# Mutations in an antibody Fv modelled against E2F2

The target was transcription factor E2F2 from Araneoidea, possibly a single domain of it.

Target sequence: MEIVSGKGVDKPRYDTSLGQLTKKFLKLLSDATDGIINLNAACTRLAVPKRRLYDITNVLEGIGLIQKKSRNNIQYMGRSIFML

Starting Fv, numbered sequentially along each chain: VH: EVKLHQSGAELVNPGASVKISCKAPGYSITNSIIEWVKQRPGHGLEWIGEILPQYDFINYNEKFKDKATFTADTSSNTAYMQLSSLTSDDSAVYYCAKMSKNYWGQGTTVTVSS VL: DIELTQSPSSMYASLGERVTITCKASQDIRKFLNWFQQKPGKSPKTLIYHADSLFDGVPSRFSGSGSGQDYSLIISSLEFEDMGIYYCLQFLGSPATFGGGTKLELK

All structures and outcomes below were computed, and none was measured experimentally.

## Trial 1: light-chain Phe55

Light-chain phenylalanine 55, which lay against target Ile81 from CDR-L2, was changed to alanine. The predicted effect was neutral, and the starting Fv remained the working design. Ala55 made no steady target contact, and light-chain His50 lost target Phe82, so these contacts appeared dispensable here.

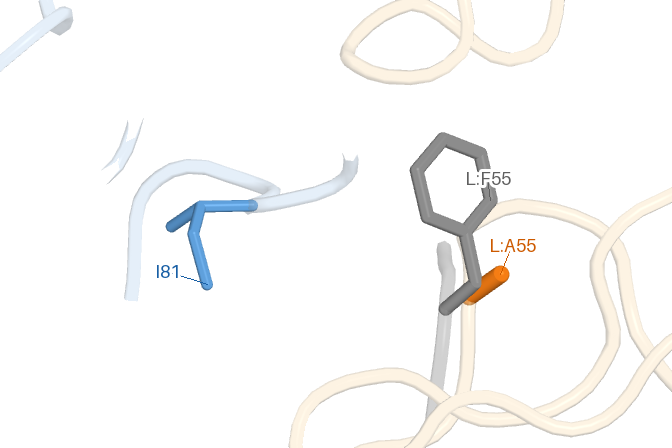
Light-chain phenylalanine 55 to alanine near target Ile81, with the old side chain gray, the new one orange and the target blue. In every panel, a dashed line is a polar contact in that particular model; the discussion ignores those that don't recur across predictions.

## Trial 2: heavy-chain Ser100

In CDR-H3, heavy-chain serine 100, in contact with target Ile81, became methionine. The score was about the same, and the mutation was dropped. The Fv took a different pose, with Met100 against target Met77, Gly78 and Arg79, apparently trading one fit for a comparable one.

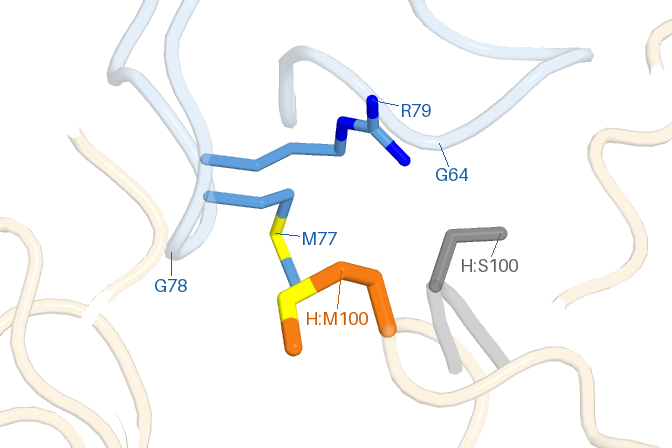
Heavy-chain serine 100 to methionine near target Met77, Gly78 and Arg79, with the old binder laid onto the new pose.

## Trial 3: light-chain Leu92

Light-chain leucine 92 of CDR-L3 rested on target Asp34 and was mutated to proline. The modelled interface was no better or worse, so leucine stayed. Pro92 only grazed target Asp34, Gly35, Gln75 and Arg79, while light-chain Arg30 gained a possibly compensating contact with target Ile36.

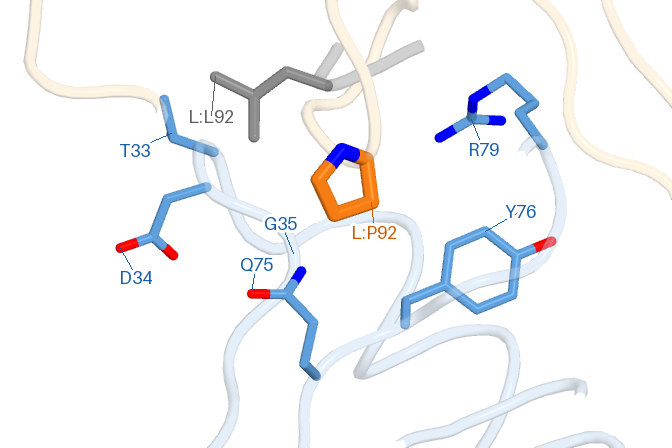
Light-chain leucine 92 to proline near target Asp34, Gly35, Gln75 and Arg79.

## Trial 4: heavy-chain Gln54 and Tyr55

The CDR-H2 mutations were heavy-chain glutamine 54 to tyrosine and tyrosine 55 to glutamine. Gln54 had no steady target contact, whereas Tyr55 touched target Thr22, on a helix. The predicted effect was strongly negative, and both were discarded. The Fv could not be placed reliably, leaving unclear whether the lost ring, the added ring or both mattered.

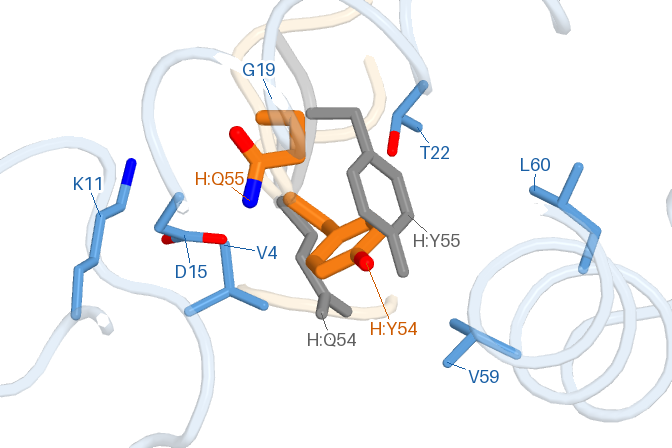
Heavy-chain glutamine 54 to tyrosine and tyrosine 55 to glutamine near target Gly19, Thr22, Val59 and Leu60.

## Trial 5: heavy-chain Tyr55

Heavy-chain tyrosine 55, the partner of target Thr22, was changed to phenylalanine. Predicted binding was essentially unchanged, and tyrosine was retained. Phe55 touched target Thr22 and Leu26, while light-chain His50 lost target Phe82. The hydroxyl seemed unnecessary for packing against this helix.

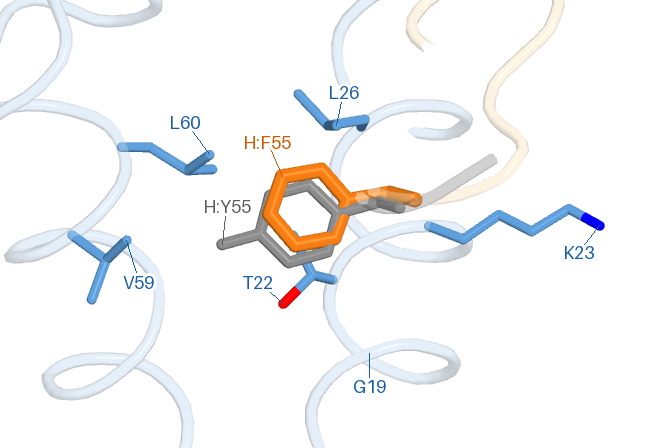
Heavy-chain tyrosine 55 to phenylalanine near target Thr22 and Leu26.

## Trial 6: light-chain Leu92

Light-chain leucine 92, beside target Asp34, became histidine. The modelled interface deteriorated sharply, and the mutation was rejected. No dependable pose emerged. Since proline had been tolerated, the larger, polar ring may have fitted poorly, although no contacts were available to show this.

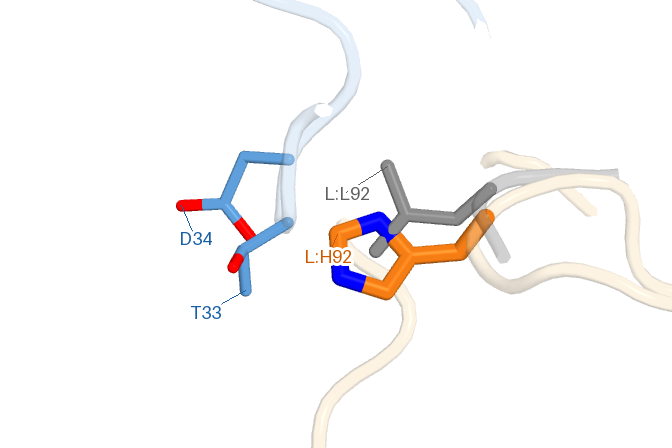
Light-chain leucine 92 to histidine near target Thr33 and Asp34, with the variant laid onto the earlier pose.

## Trial 7: heavy-chain Asn102

Heavy-chain asparagine 102, a CDR-H3 residue without steady target contact, was mutated to glycine. The variant was predicted to bind more tightly and became the working design. Gly102 merely brushed target Ile81, and light-chain His50 lost target Phe82. These contacts did not explain the gain, though glycine may have eased the loop's conformation.

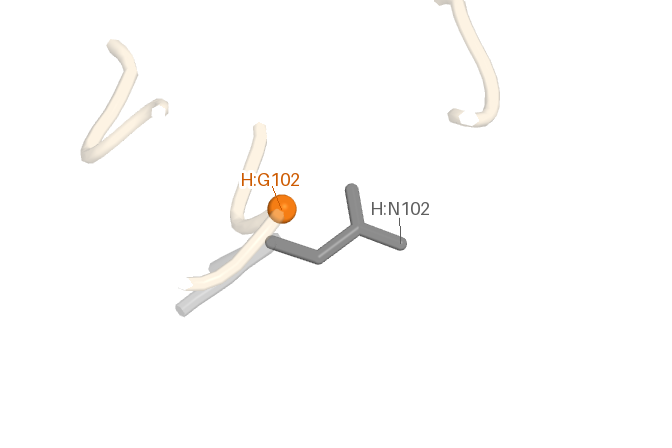
Heavy-chain asparagine 102 to glycine, with no target residue close enough to be drawn.

## Trial 8: light-chain Tyr49

Light-chain tyrosine 49, a framework residue against target Ile81 and Met83, was changed to tryptophan. The result was inferior by the score and was set aside. Trp49 kept target Ile81 but exchanged Met83 for Phe82. Its larger ring may have matched this hydrophobic loop less well.

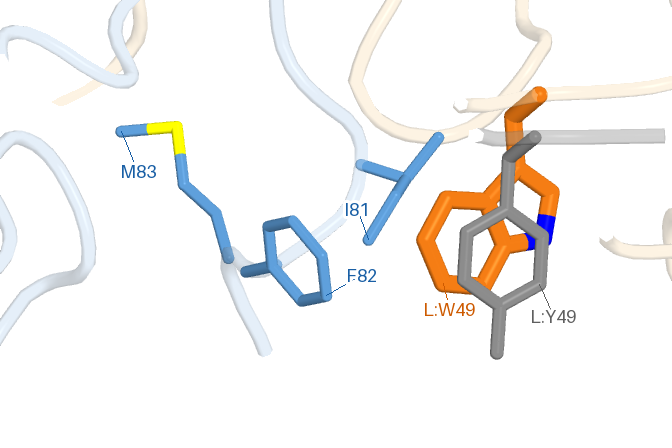
Light-chain tyrosine 49 to tryptophan near target Ile81, Phe82 and Met83.

## Trial 9: heavy-chain Asp56

Heavy-chain aspartate 56 of CDR-H2 formed a salt bridge with target Lys23 and was mutated to glycine. Binding was predicted to be weaker, so aspartate stayed. Gly56 hardly reached the lysine, and losing the charge pair was the likely cost.

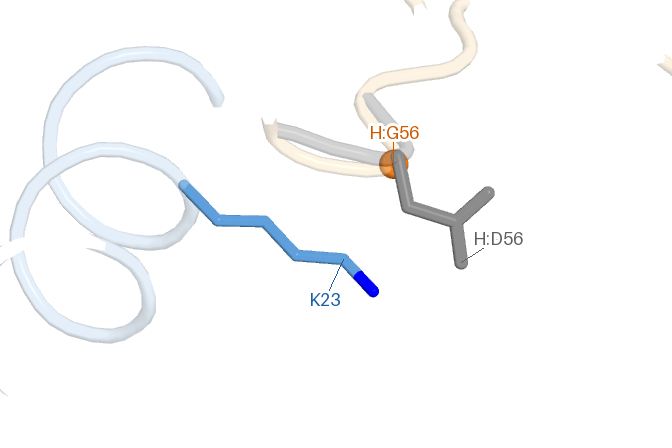
Heavy-chain aspartate 56 to glycine near target Lys23.

## Trial 10: heavy-chain Ile33 and Ser100

This trial combined heavy-chain isoleucine 33 to tyrosine, in CDR-H1, with heavy-chain serine 100 to tryptophan. Ile33 had contacted target Leu65, and Ser100 had skimmed target Ser80, Ile81 and Phe82. The pair was far inferior by the score and was dropped. The binding arrangement became uncertain. Either large ring might have crowded the target's loops, but neither was tested alone.

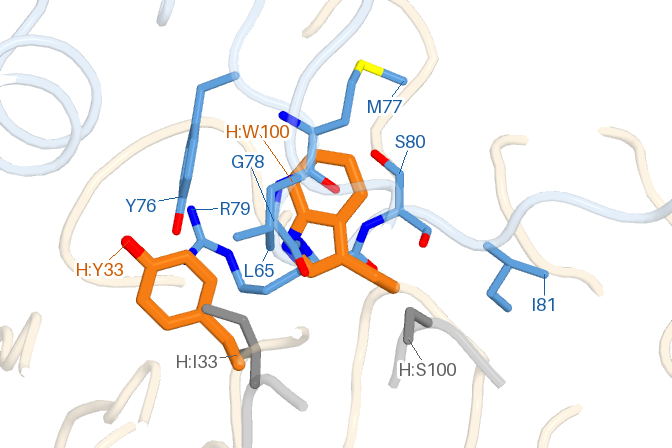
Heavy-chain isoleucine 33 to tyrosine and serine 100 to tryptophan near target Leu65 and Tyr76 through Ile81, with the variant laid onto the earlier pose.

## Trial 11: heavy-chain Tyr55 and light-chain Phe32

Heavy-chain tyrosine 55 to tryptophan was paired with light-chain phenylalanine 32 to aspartate, in CDR-L1. The tyrosine had touched target Gly19 and Thr22, and the phenylalanine target Gln75 and Met77. The modelled interface deteriorated, and neither was kept.

Trp55 additionally reached target Leu26, Val59, Leu60 and Ile63, heavy-chain Phe57 gained target Lys27, and Asp32 hydrogen-bonded to target Ser80. However, heavy-chain Trp47 lost target Arg79, heavy-chain Glu50 its hydrogen bond to target Tyr76, and light-chain Phe91 its contact with target Ser80. These losses and that of the Phe32 ring may have outweighed the gains, but the mutations' effects could not be separated.

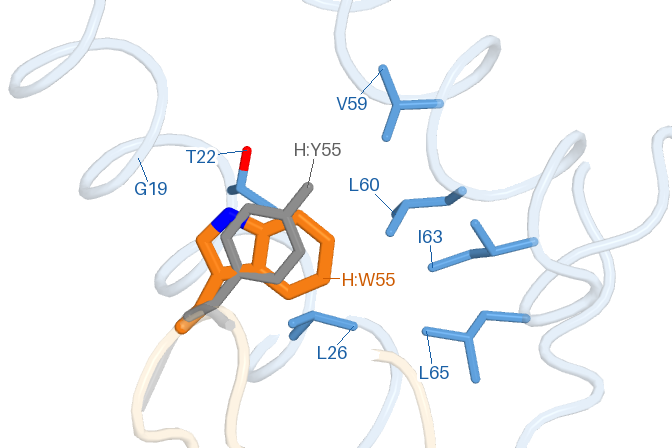
Heavy-chain tyrosine 55 to tryptophan near target Thr22, Leu26, Val59, Leu60 and Ile63.

## Trial 12: heavy-chain Phe57

In CDR-H2, heavy-chain phenylalanine 57, which lay on target Leu26 and Ser30, became methionine. The variant was predicted to bind much more weakly and was rejected. Its placement was unreliable, suggesting that a flexible hydrophobic chain could not replace a flat ring against this helix.

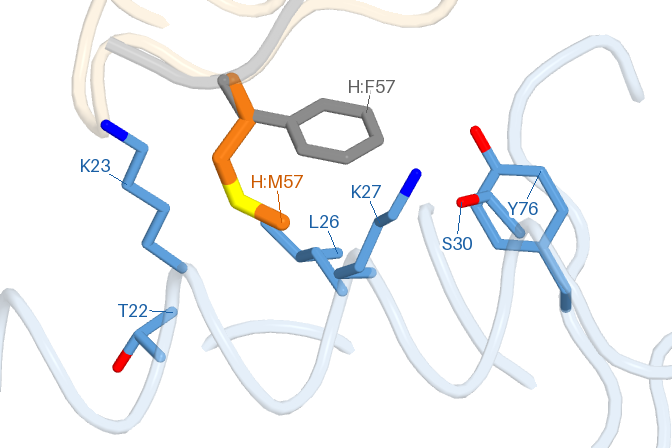
Heavy-chain phenylalanine 57 to methionine near target Leu26, Lys27 and Ser30, with the variant laid onto the earlier pose.

## Trial 13: light-chain Phe55

Light-chain phenylalanine 55 to alanine was tried again, now with heavy-chain Gly102 present and the ring touching target Ile81 and Met83. The predicted effect was negative, and phenylalanine stayed. Ala55 had no steady target contact, and heavy-chain Trp47 lost target Arg79. The ring probably contributed more here than in the starting Fv.

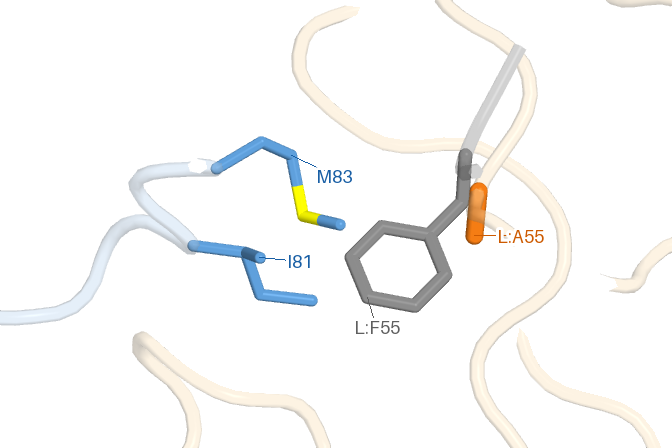
Light-chain phenylalanine 55 to alanine near target Ile81 and Met83.

## Trial 14: light-chain Phe91

Light-chain phenylalanine 91, which met target Arg79 and Ser80 from CDR-L3, was changed to serine. The modelled interface improved, and the mutation entered the working design. Ser91 still touched target Arg79, which gained contact with heavy-chain Glu50 and hydrogen bonds to the backbone of light-chain Leu92 and Gly93. Removing the ring plausibly let the arginine reach these polar backbone groups.

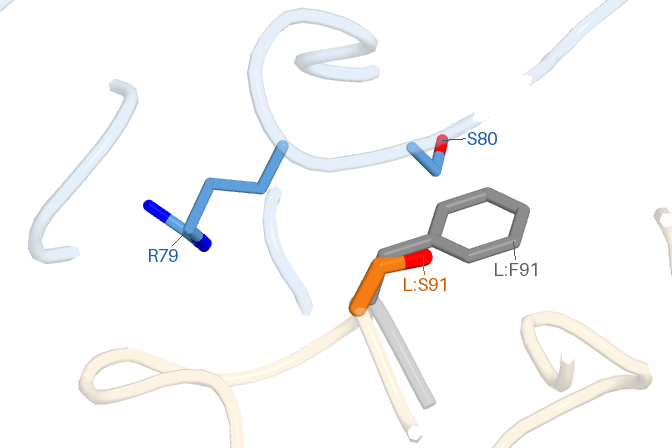
Light-chain phenylalanine 91 to serine near target Arg79 and Ser80.

## Trial 15: light-chain Phe32

Light-chain phenylalanine 32, lying against target Gln75 and Met77, became glutamate. The variant was inferior by the score and was discarded.

Glu32 hydrogen-bonded to target Gln75 and Ser80, heavy-chain Tyr55 gained target Leu26, and light-chain Asn34 gained target Ile81. Meanwhile, light-chain Arg30 lost its hydrogen bond to target Gln75, and heavy-chain Asn31 and Leu52 lost target Ile63 and Leu65, respectively. An acid's hydrogen bonds apparently did not repay the lost aromatic packing, consistent with trial 11.

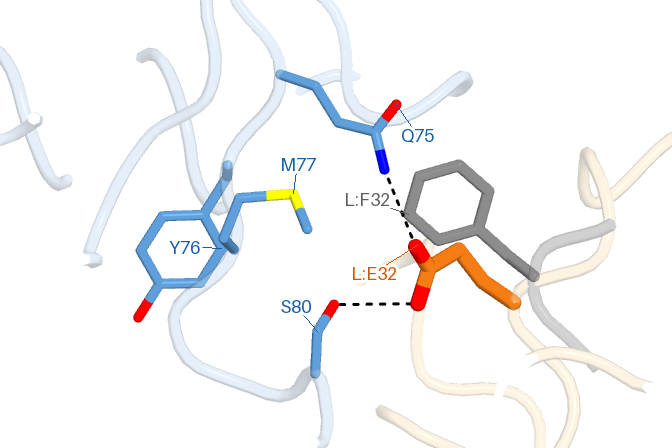
Light-chain phenylalanine 32 to glutamate near target Gln75, Met77 and Ser80.

## Trial 16: heavy-chain Met99 and light-chain Phe55

Heavy-chain methionine 99 to histidine, in CDR-H3, was combined with light-chain phenylalanine 55 to alanine. Met99 had only grazed target Ser80 and Ile81, and Phe55 by now lacked steady target contact. The predicted effect was positive, and both joined the working design.

His99 hydrogen-bonded to target Ser80 and the Met77 backbone, and lay against target Met83, with which it shared a backbone-to-backbone hydrogen bond. Ala55 touched target Phe82. Heavy-chain Glu35 and Glu50 gained hydrogen bonds to the target Arg79 backbone, and Glu35 also met target Ile81. In exchange, Glu50 lost its salt bridge with Arg79, and heavy-chain Ile33 and Leu52 lost target Gly78 and Leu65, respectively. The new polar network may have anchored the target loop, but neither mutation was isolated in this background.

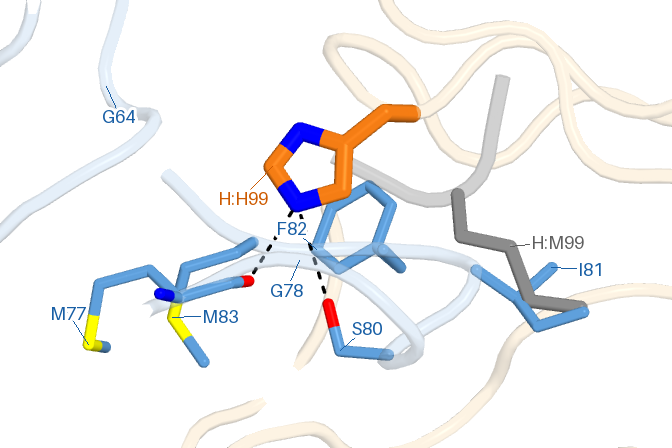
Heavy-chain methionine 99 to histidine near target Met77, Ser80 and Met83, with the old binder laid onto the new pose.

## Trial 17: heavy-chain Asp56

Heavy-chain aspartate 56, still salt-bridged to target Lys23, was mutated to phenylalanine. Predicted binding was far weaker, and the working design stood. No reliable pose was found. As with glycine, the missing charge probably mattered, and the added bulk may have compounded the loss.

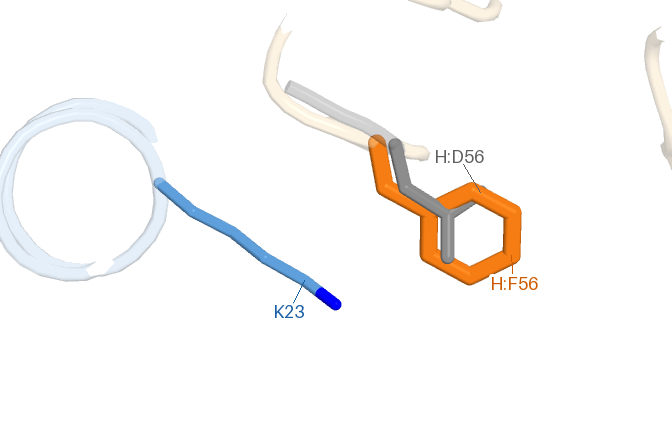
Heavy-chain aspartate 56 to phenylalanine near target Lys23, with the variant laid onto the earlier pose.

## The final design and the target's preferences

The best design came from trial 16 and carried heavy-chain His99 and Gly102 with light-chain Ala55 and Ser91. It was far superior to the start by the score, with a confidently predicted interface.

Final sequence: VH: EVKLHQSGAELVNPGASVKISCKAPGYSITNSIIEWVKQRPGHGLEWIGEILPQYDFINYNEKFKDKATFTADTSSNTAYMQLSSLTSDDSAVYYCAKHSKGYWGQGTTVTVSS VL: DIELTQSPSSMYASLGERVTITCKASQDIRKFLNWFQQKPGKSPKTLIYHADSLADGVPSRFSGSGSGQDYSLIISSLEFEDMGIYYCLQSLGSPATFGGGTKLELK

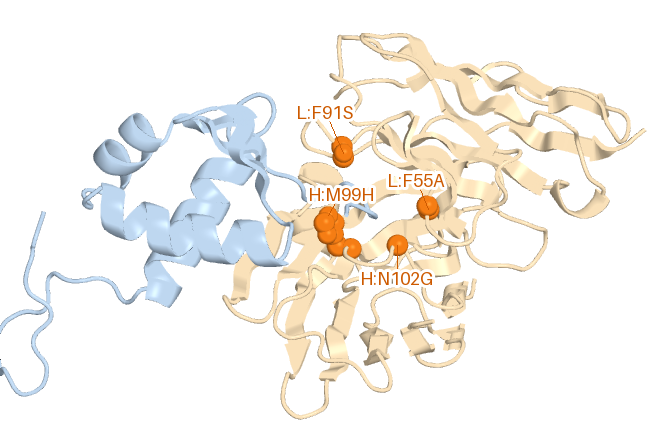
The final complex, with the target pale blue, the binder pale orange and side chains differing from the start as orange spheres.

Along the target loop from Met77 to Leu84, the predictions favored room and hydrogen-bond partners. Target Arg79 was held by heavy-chain Glu35, Trp47 and Glu50 and the CDR-L3 backbone, with a small residue preferred at light-chain 91. Heavy-chain Gly102 was also favored, as was heavy-chain His99 together with light-chain Ala55. The loop's hydrophobic end rested on heavy-chain Trp104 and light-chain Phe36, Tyr49 and Leu89.

On the target helix, the predictions favored an acid at heavy-chain 56 opposite Lys23, phenylalanine at heavy-chain 57 against Leu26, and tyrosine or phenylalanine at heavy-chain 55 beside Thr22. Target Gln75 and Met77 were better served by phenylalanine than by an acid at light-chain 32.

The predictions argued against removing that salt bridge or those rings, and against tryptophan at light-chain 49, histidine at light-chain 92, and large rings at heavy-chain 33 and 100 together.